Tuning a nanobody against a DUF5615 domain

The target is a bacterial DUF5615 domain-containing protein: MRIILDNCTPAPLRRHLVGHEVTLAAQRGWAALSNGDLIKVAESEFDLLITCDRNLRYQQNLTGRTIAILELGVQQWPDLKPLAPMVAQAVDTISPGQYLIILERE

The starting nanobody, numbered sequentially along its chain, is: QVQLQESGGGLVQPGGSLRLSCAASGRISGGYTGSWFRQAPGKEREFVAVARSSPGRNFYADSVQGRFTVSRDDAKNTVYLQMNSLKPEDTAVYYCAILQPVNGLVLEIYWGQGTQVTVSS

This is the structural model for those sequences.
């Protein structure tokens, strides 16, 4: 799957997404784009956007788009690192056009 | 809503074996993913193994590859970790975790209480 990580998503997560083509938004010069502009430029080239922006689905009309979106509940690598194998599993199961949110429960 | 109970930990000699069990109760989706993590004293919690609902999609940390086997018994909603050729560096509290859909939008992660594994040299 062709995956783009937005600027808030910790880059070390890439090491856990083995078997996928992972691009950082900063590598494309897209780090400063709004959510709407990022989705617009990414949707023709990528299958999945991974984001830490917890309100993206409320801010954007996602109806009819084929790009999948996985929203993470944490932004900092130390908090994300223990969850990264589960994030990788969610990536492997997500379908076109799907929006999923990973929340940790204790 | 979901409770996880680990069992099977204990004291074992190097080279020995243990089998950990993680029994899940409450509202369990058939599409859940079961994982094992461990935390040694003074270290960060680290990934050990993951069992998916599809066999053949299991993954292991490099440090346990070839020695540990993760599996599921869906009739009992139980995840297992078979640990062979145990080493002193495997000493840790082992935690079970489950990732499952709550609805069409949210995946939730549930953690167990942990079970102690001690490998004495």
């Amino acid at each position: 799957m062709r995956i783009i990580l937005d600027n808030c998503t910790p880059a070390p997560l890439r090491r856990h997404l083995v078997g996928h083509e992972v691009t950082l938004a900063a590598q494309r010069g897209w780090a400063a784009l709004s959510n709407g502009d990022l989705i617009k430029v990414a949707e023709s080239e990528f299958d999945l956007l991974i984001t830490c922006d917890r309100n993206l689905r409320y801010q954007q009309n996602l109806t009819g788009r084929t790009i999948a979106i996985l929203e993470l509940g944490v932004q900092q690598w130390p908090d994300l690192k223990p969850l990264a194998p589960m994030v990788a599993q969610a990536v492997d199961t997500i379908s076109p056009g799907q929006y999923l949110i990973i929340l940790e429960r204790e | 809503q979901v409770q996880l109970q680990e069992s099977g930990g204990g004291l074992v000699q190097p080279g020995g074996s243990l089998r950990l069990s993680c029994a899940a109760s409450g509202r369990i989706s058939g599409g859940y993913t079961g994982s094992w993590f461990r935390q040694a004293p003074g270290k960060e919690r680290e990934f050990v193994a993951v069992a998916r609902s599809s066999p053949g999609r299991n993954f292991y940390a490099d440090s346990v590859q070839g020695r540990f086997t993760v599996s599921r018994d869906d009739a009992k909603n139980t995840v297992y970790l078979q640990m062979n050729s145990l080493k002193p560096e495997d000493t840790a509290v082992y935690y079970c975790a489950i990732l499952q859909p709550v609805n069409g939008l949210v995946l939730e992660i549930y953690w167990g209480q942990g079970t102690q594994v001690t490998v004495s040299s």

Every structure and binding verdict here comes from computation, not experiment.

Q: Is T33H/L105D/V106L predicted to be favourable or unfavourable for binding?

A: Unfavourable. The variant puts a histidine in CDR1 and, in CDR3, an acid beside a slightly larger hydrophobic residue. Neither it nor the starting design settles reliably on the target, so there are no contacts to explain the drop. The starting design stays.

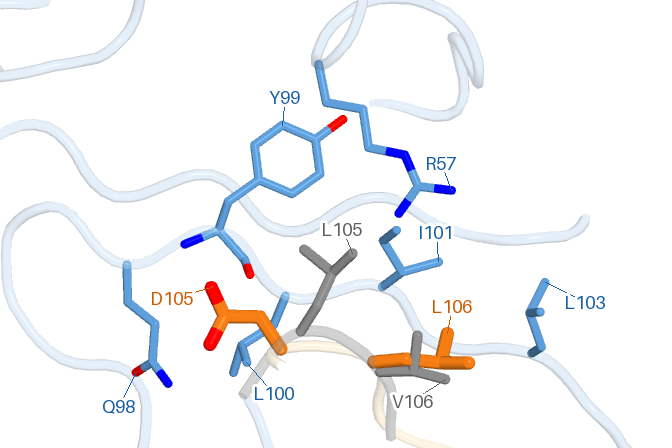
L105D and V106L near target Y99, I101 and L103, with old side chains in gray, new ones in orange and target residues in blue. Each close-up shows one of several predicted models, with close polar atoms joined by dashes; the description keeps to bonds found in a majority of the models.

Q: Would the R52G variant be a stronger or a weaker candidate for binding the target?

A: Stronger, the prediction suggests. Removing this long, charged CDR2 side chain gives a design with a credible docked position, in which G52 just grazes target Q89. Glycine offers almost nothing to bind with, so the likely benefit is room for the target to approach. R52G is carried forward.

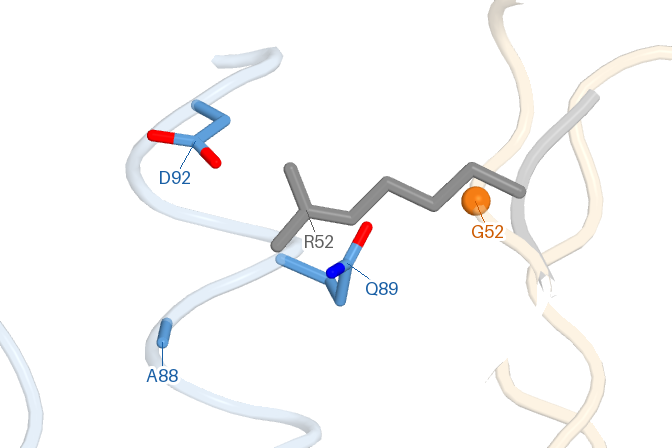
R52G with target A88, Q89 and D92.

Q: Is S29D/P101R/E108L likely to be harmful to binding?

A: No, it is predicted to be about neutral. In CDR3, L108 gives up the glutamate's salt bridge to target R105 but lies against both R105 and L103, while R101 brushes target Q98 and L100. Position 29 in CDR1 stays out of contact, and binder R57 gains a hydrogen bond to the backbone of target D92. Gains and losses may cancel, and none of the substitutions is kept.

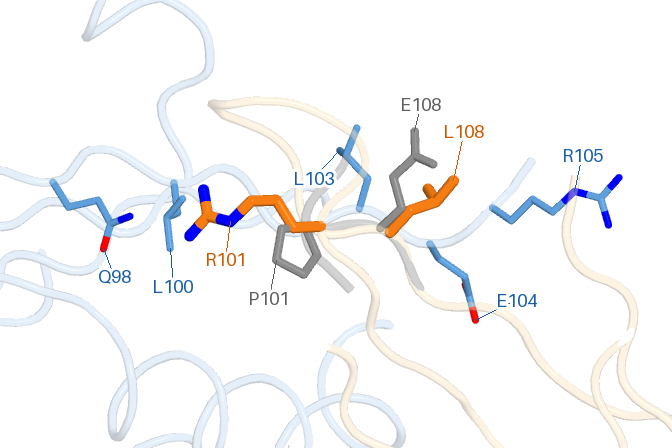
E108L and P101R with target Q98, L100, L103 and R105.

Q: Does G104S damage the interface between this binder and the target?

A: No, predicted binding holds. This CDR3 glycine only skims target Q98, Y99 and L100, and serine still skims the last two. A small polar side chain seems to fit without adding anything, so G104 stays.

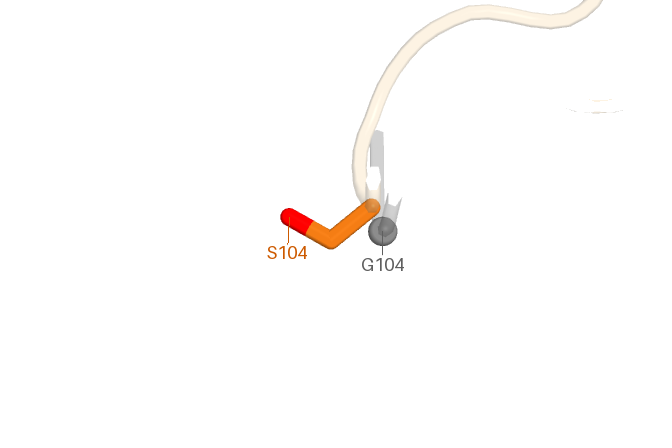
G104S, with no target residue close enough to be drawn.

Q: Does T33I/G56S/P101R leave the target bound more firmly than the best design so far does?

A: Yes, far more firmly in the prediction. In CDR1, threonine rested on target Q89, and isoleucine reaches A90 as well. S56 in CDR2 makes no lasting contact, and R101 in CDR3 only brushes target Q98 and L100. Binder S35, F37 and V50 gain contacts with M86, L83 and P85, respectively, on the same target helix. Meanwhile binder E44 loses its salt bridge to target K81, and binder V106 and L107 let go of target L103.

A more hydrophobic residue at 33 may seat the binder better on the helix, though its effect cannot be separated from the other two. All three are carried forward.

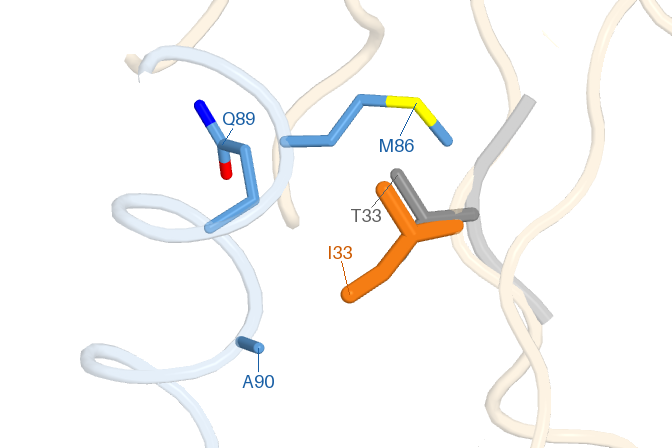
T33I with target M86, Q89 and A90.

Q: Is I33T/R101S/V106I expected to be favourable or unfavourable for binding?

A: Strongly unfavourable. Threonine at 33 loses target A90, and serine at 101 loses the arginine's light contacts. I106 adds target L103 to its contact with I101, but binder V50 leaves target P85 and binder I109 leaves L103. This fits a role for I33 on the helix without isolating it. The variant is dropped.

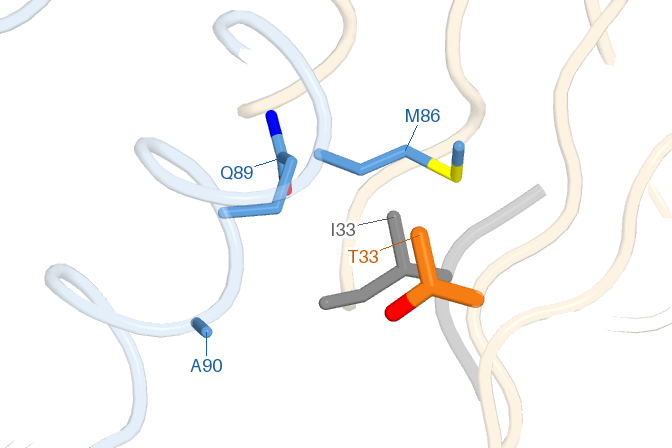
I33T with target M86, Q89 and A90.

Q: Would F59Y make a stronger or a weaker candidate for binding?

A: Neither; the two are predicted to be about equivalent. Both aromatic rings at this CDR2 position sit against target P85, and binder F37 picks up target P82 in the variant. The ring seems to be what counts, with the hydroxyl adding little. F59 stays.

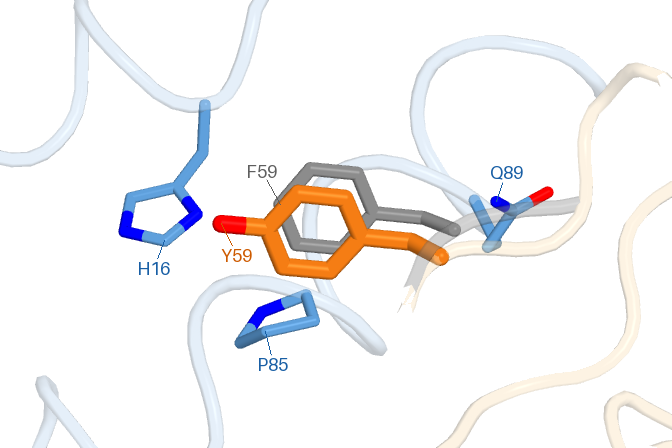
F59Y with target H16, P85 and Q89.

Q: Is L105S likely to harm binding?

A: No, it is likely neutral in the model. The CDR3 leucine leans on target Y99, whereas serine forms a hydrogen bond to that residue's backbone. Both keep a backbone-to-backbone hydrogen bond with target I101, part of a strand, and that bond needs no particular side chain. Binder F37 again gains target P82. L105 stays.

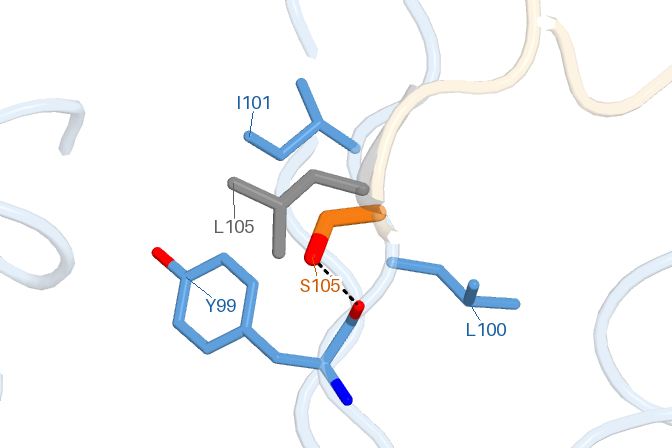
L105S with target Y99, L100 and I101.

Q: Does S35M/G52Y/G104M damage the interface?

A: Yes, predicted binding suffers badly, and the variant has no dependable docked position. Each substitution enlarges a small residue near the target: S35 in CDR1 lay against M86, G52 grazed Q89, and G104 skimmed Y99 and L100. Crowding is a plausible cause, especially as removing bulk at 52 helped earlier, but no single substitution can be blamed. None is kept.

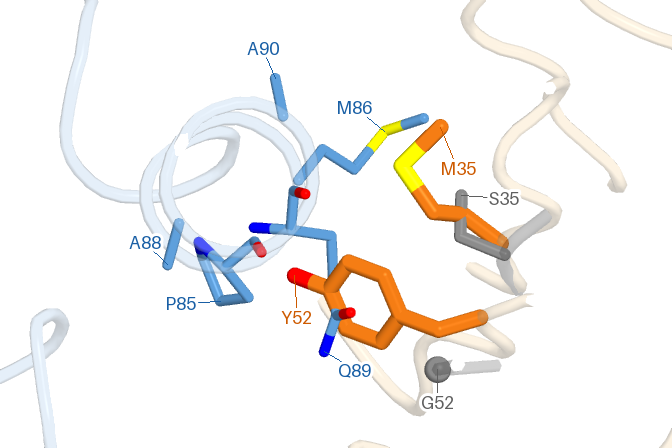
G52Y and S35M, laid onto the earlier design's pose, with target P85, M86 and Q89.

Q: Does L105R leave the target bound more firmly than the best design so far does?

A: No, about as firmly by prediction. Arginine keeps the contact with target Y99 and the backbone bond to I101, and also rests against I101. Its long aliphatic stem can probably stand in for leucine, with no evident benefit from the charge. L105 stays.

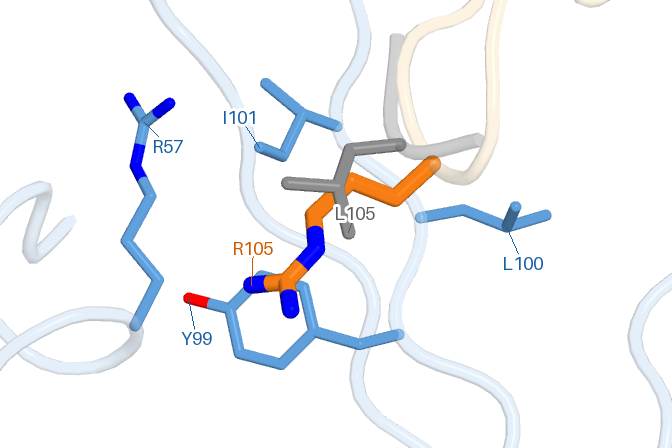
L105R with target R57, Y99 and I101.

Q: Is L99I/G104Y/L105I predicted to be favourable or unfavourable for binding?

A: Unfavourable, by a wide margin. The three CDR3 positions keep their contacts: 99 with target M86 and I102, 104 lightly with Y99 and L100, and 105 with Y99 and I101. Elsewhere, binder F37 slides from target L83 to P82, V50 loses P85, and V106 moves from I101 to L103, where binder L107 gains a backbone bond. Tyrosine or the newly beta-branched residues may reshape the loop, but the contacts don't identify a cause. The variant is dropped.

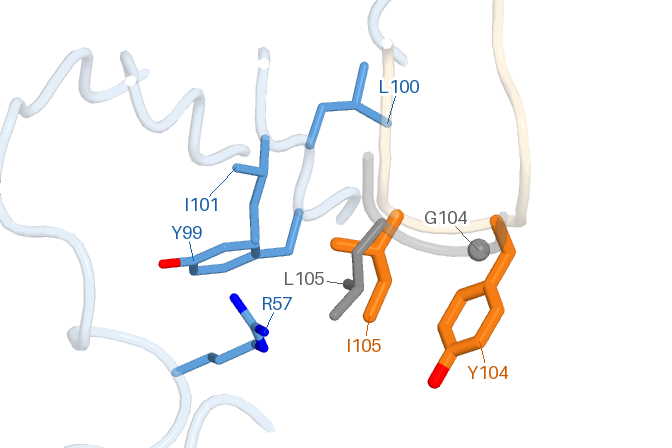
L105I and G104Y with target R57, Y99, L100 and I101.

Q: Would S35V/A97Y/G104V be a stronger or a weaker candidate for binding?

A: Much weaker, according to the prediction, and it cannot be placed reliably on the target. S35 and A97, at the base of CDR3, both sat against target M86, so enlarging them may leave that methionine too little room. Valine at 104 could also restrict a loop that glycine left flexible. None of the three is kept.

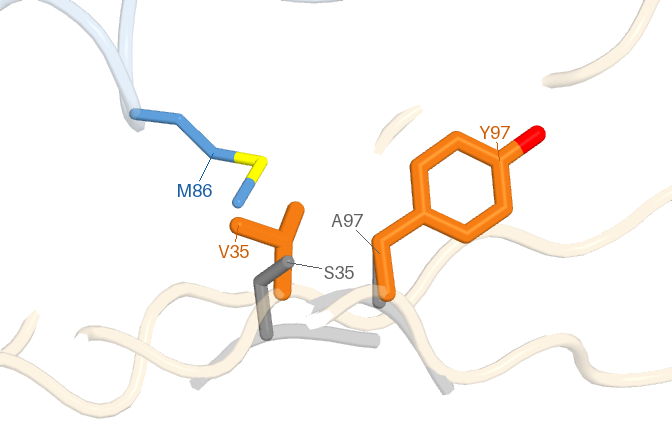
A97Y and S35V, laid onto the earlier design's pose, with target M86.

Q: Is G31S/L105E/V106I likely to be harmful to binding?

A: Yes, it is predicted to be harmful. E105 forms a salt bridge with target R57 and keeps its Y99 contact and I101 backbone bond. I106 adds target L103, and S31 in CDR1 stays out of contact. Binder L107 gains a backbone bond to target L103, but I109 loses that residue and F37 trades target L83 for P82. The cause is unclear, though a new salt bridge evidently does not ensure a better design. The variant is dropped.

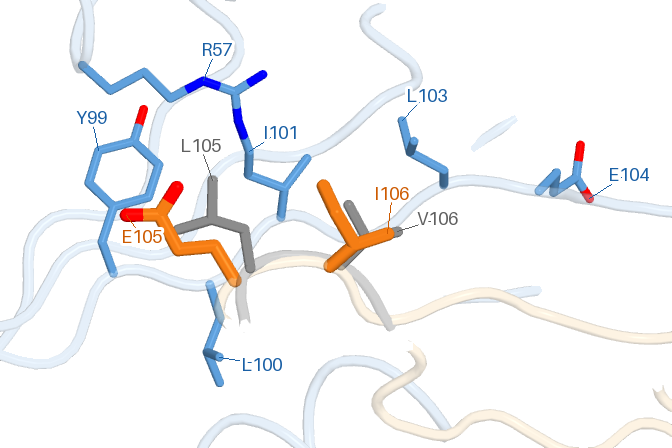
L105E and V106I with target R57, Y99, I101 and L103.

Q: Does L105V damage the interface?

A: No, binding is expected to hold. Valine touches target Y99 and I101 and preserves the backbone bond. Binder V106 and L107 engage target L103 as I109 releases it, and F37 gains target P82. With serine, arginine and valine each tolerated alone, position 105 seems to contribute mainly through its backbone. L105 stays.

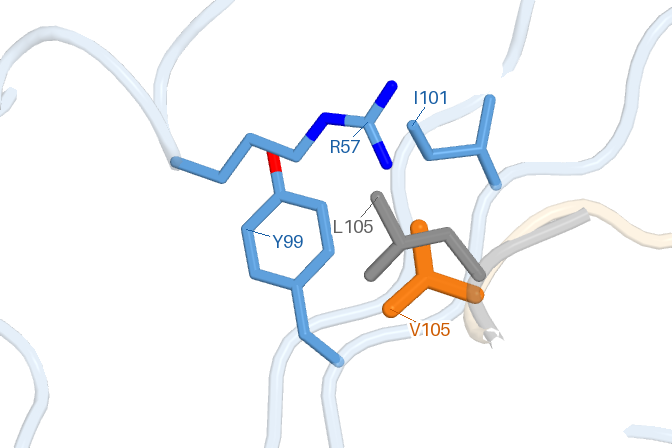
L105V with target R57, Y99 and I101.

Q: Does F59A leave the target bound more firmly than the best design so far does?

A: No, less firmly in the model. Alanine cannot reach target P85 as the ring did, and binder F37 and I109 lose target L83 and L103, respectively. New contacts from binder V106 and L107 to target L103, and a salt bridge from binder E108 to target R105, do not compensate. Since tyrosine was tolerated, the likely need is a broad aromatic face against the proline. F59 stays.

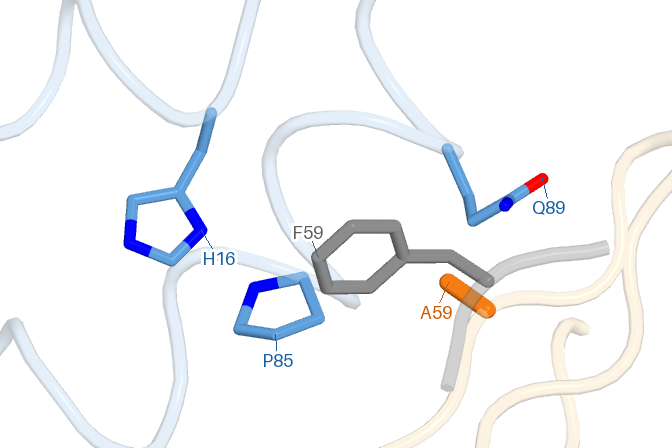
F59A with target H16, P85 and Q89.

Q: Is E108L expected to be favourable or unfavourable for binding?

A: Favourable. In the best design so far, E108 has no steady partner, whereas leucine lies along target L103, E104 and R105. It probably covers nonpolar parts of those residues and avoids placing an acid near E104. Binder F37 and F47 also gain target P82, while V106 moves from target I101 to L103 and I109 loses its side-chain contact there.

E108L was part of a neutral variant earlier, but it then had two companions and replaced a glutamate that was making a salt bridge. This time it is carried forward.

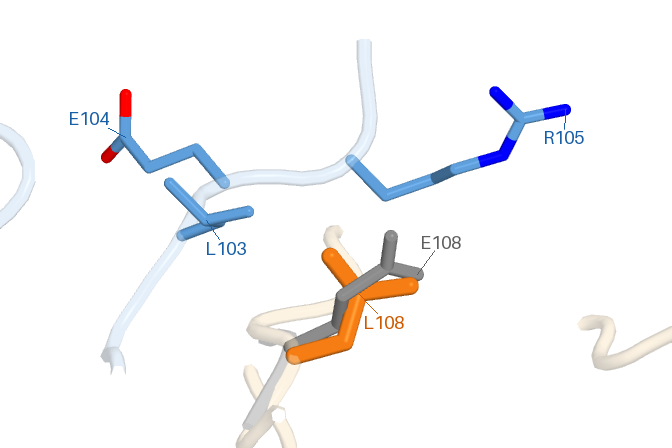
E108L with target L103, E104 and R105.

Q: Would L99R be a stronger or a weaker candidate for binding?

A: Far weaker, the prediction says, with no trustworthy docked position left. Binder L99 rests against target I102, close to the helix. Arginine probably forces a long, charged side chain into a hydrophobic spot where burying it is costly. L99 stays.

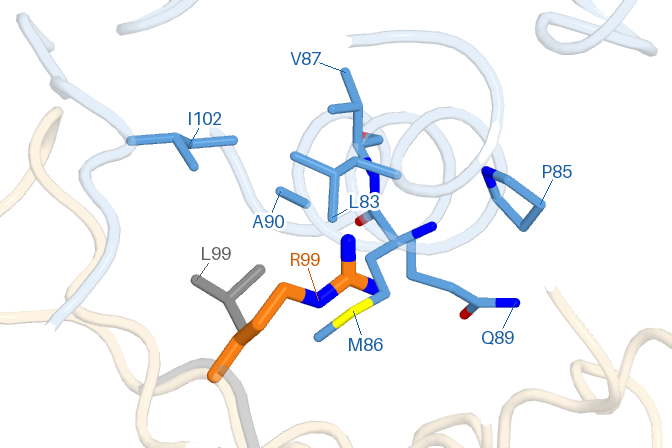
L99R, laid onto the earlier design's pose, with target L83, M86, V87 and I102.

Q: Is A97Y likely to be harmful to binding?

A: Yes, it is predicted to be very harmful. Tyrosine still touches target M86, but binder S35 loses M86, F47 loses P82 and W111 loses L83. The ring seems to prop the binder away from the helix. It could also account for much of the earlier drop with S35V/A97Y/G104V. A97 stays.

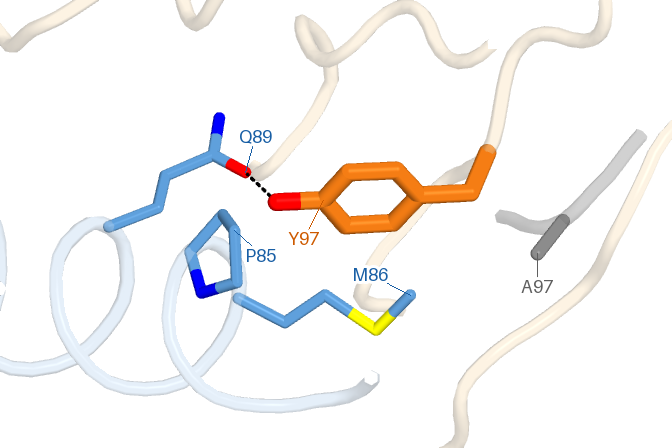
A97Y with target P85, M86 and Q89.

The best design overall carries T33I/R52G/G56S/P101R/E108L. It is predicted to bind far better than the starting design, with a confidently modelled interface: QVQLQESGGGLVQPGGSLRLSCAASGRISGGYIGSWFRQAPGKEREFVAVAGSSPSRNFYADSVQGRFTVSRDDAKNTVYLQMNSLKPEDTAVYYCAILQRVNGLVLLIYWGQGTQVTVSS

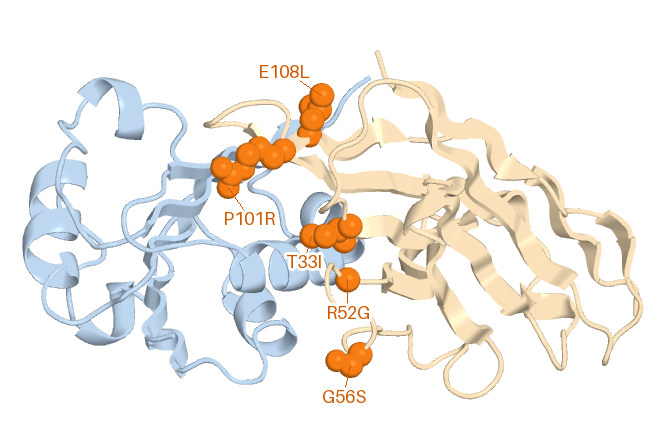
The final complex, with the target in pale blue, the binder in pale orange and side chains that differ from the start as orange spheres.

The predictions favour a binder that holds both the target's helix from P82 to A90 and its strand from Y99 to E104. On the helix, framework residues F37, F47 and W111 cover target P82 and L83, an aromatic at binder 59 meets P85, and binder I33 and V50 meet Q89, with I33 reaching A90. Small residues are favoured around these contacts: glycine at binder 52, alanine at 97 and, less certainly, serine at 35, the last two against target M86.

Along the strand, binder residues 105, 107 and 109 form backbone hydrogen bonds with target I101, L103 and the adjoining R105, and framework R45 forms a salt bridge with target E104. The predictions favour leucine at binder 99 against target I102 and at 108 beside target L103 to R105, while 105 accepts varied side chains.

The changes to avoid, by these predictions, are arginine at 52 or 99, a bulky ring at 97 and loss of the ring at 59. Larger residues at 35 and 104 and acids at 105 also deserve caution, although they appeared only alongside other substitutions.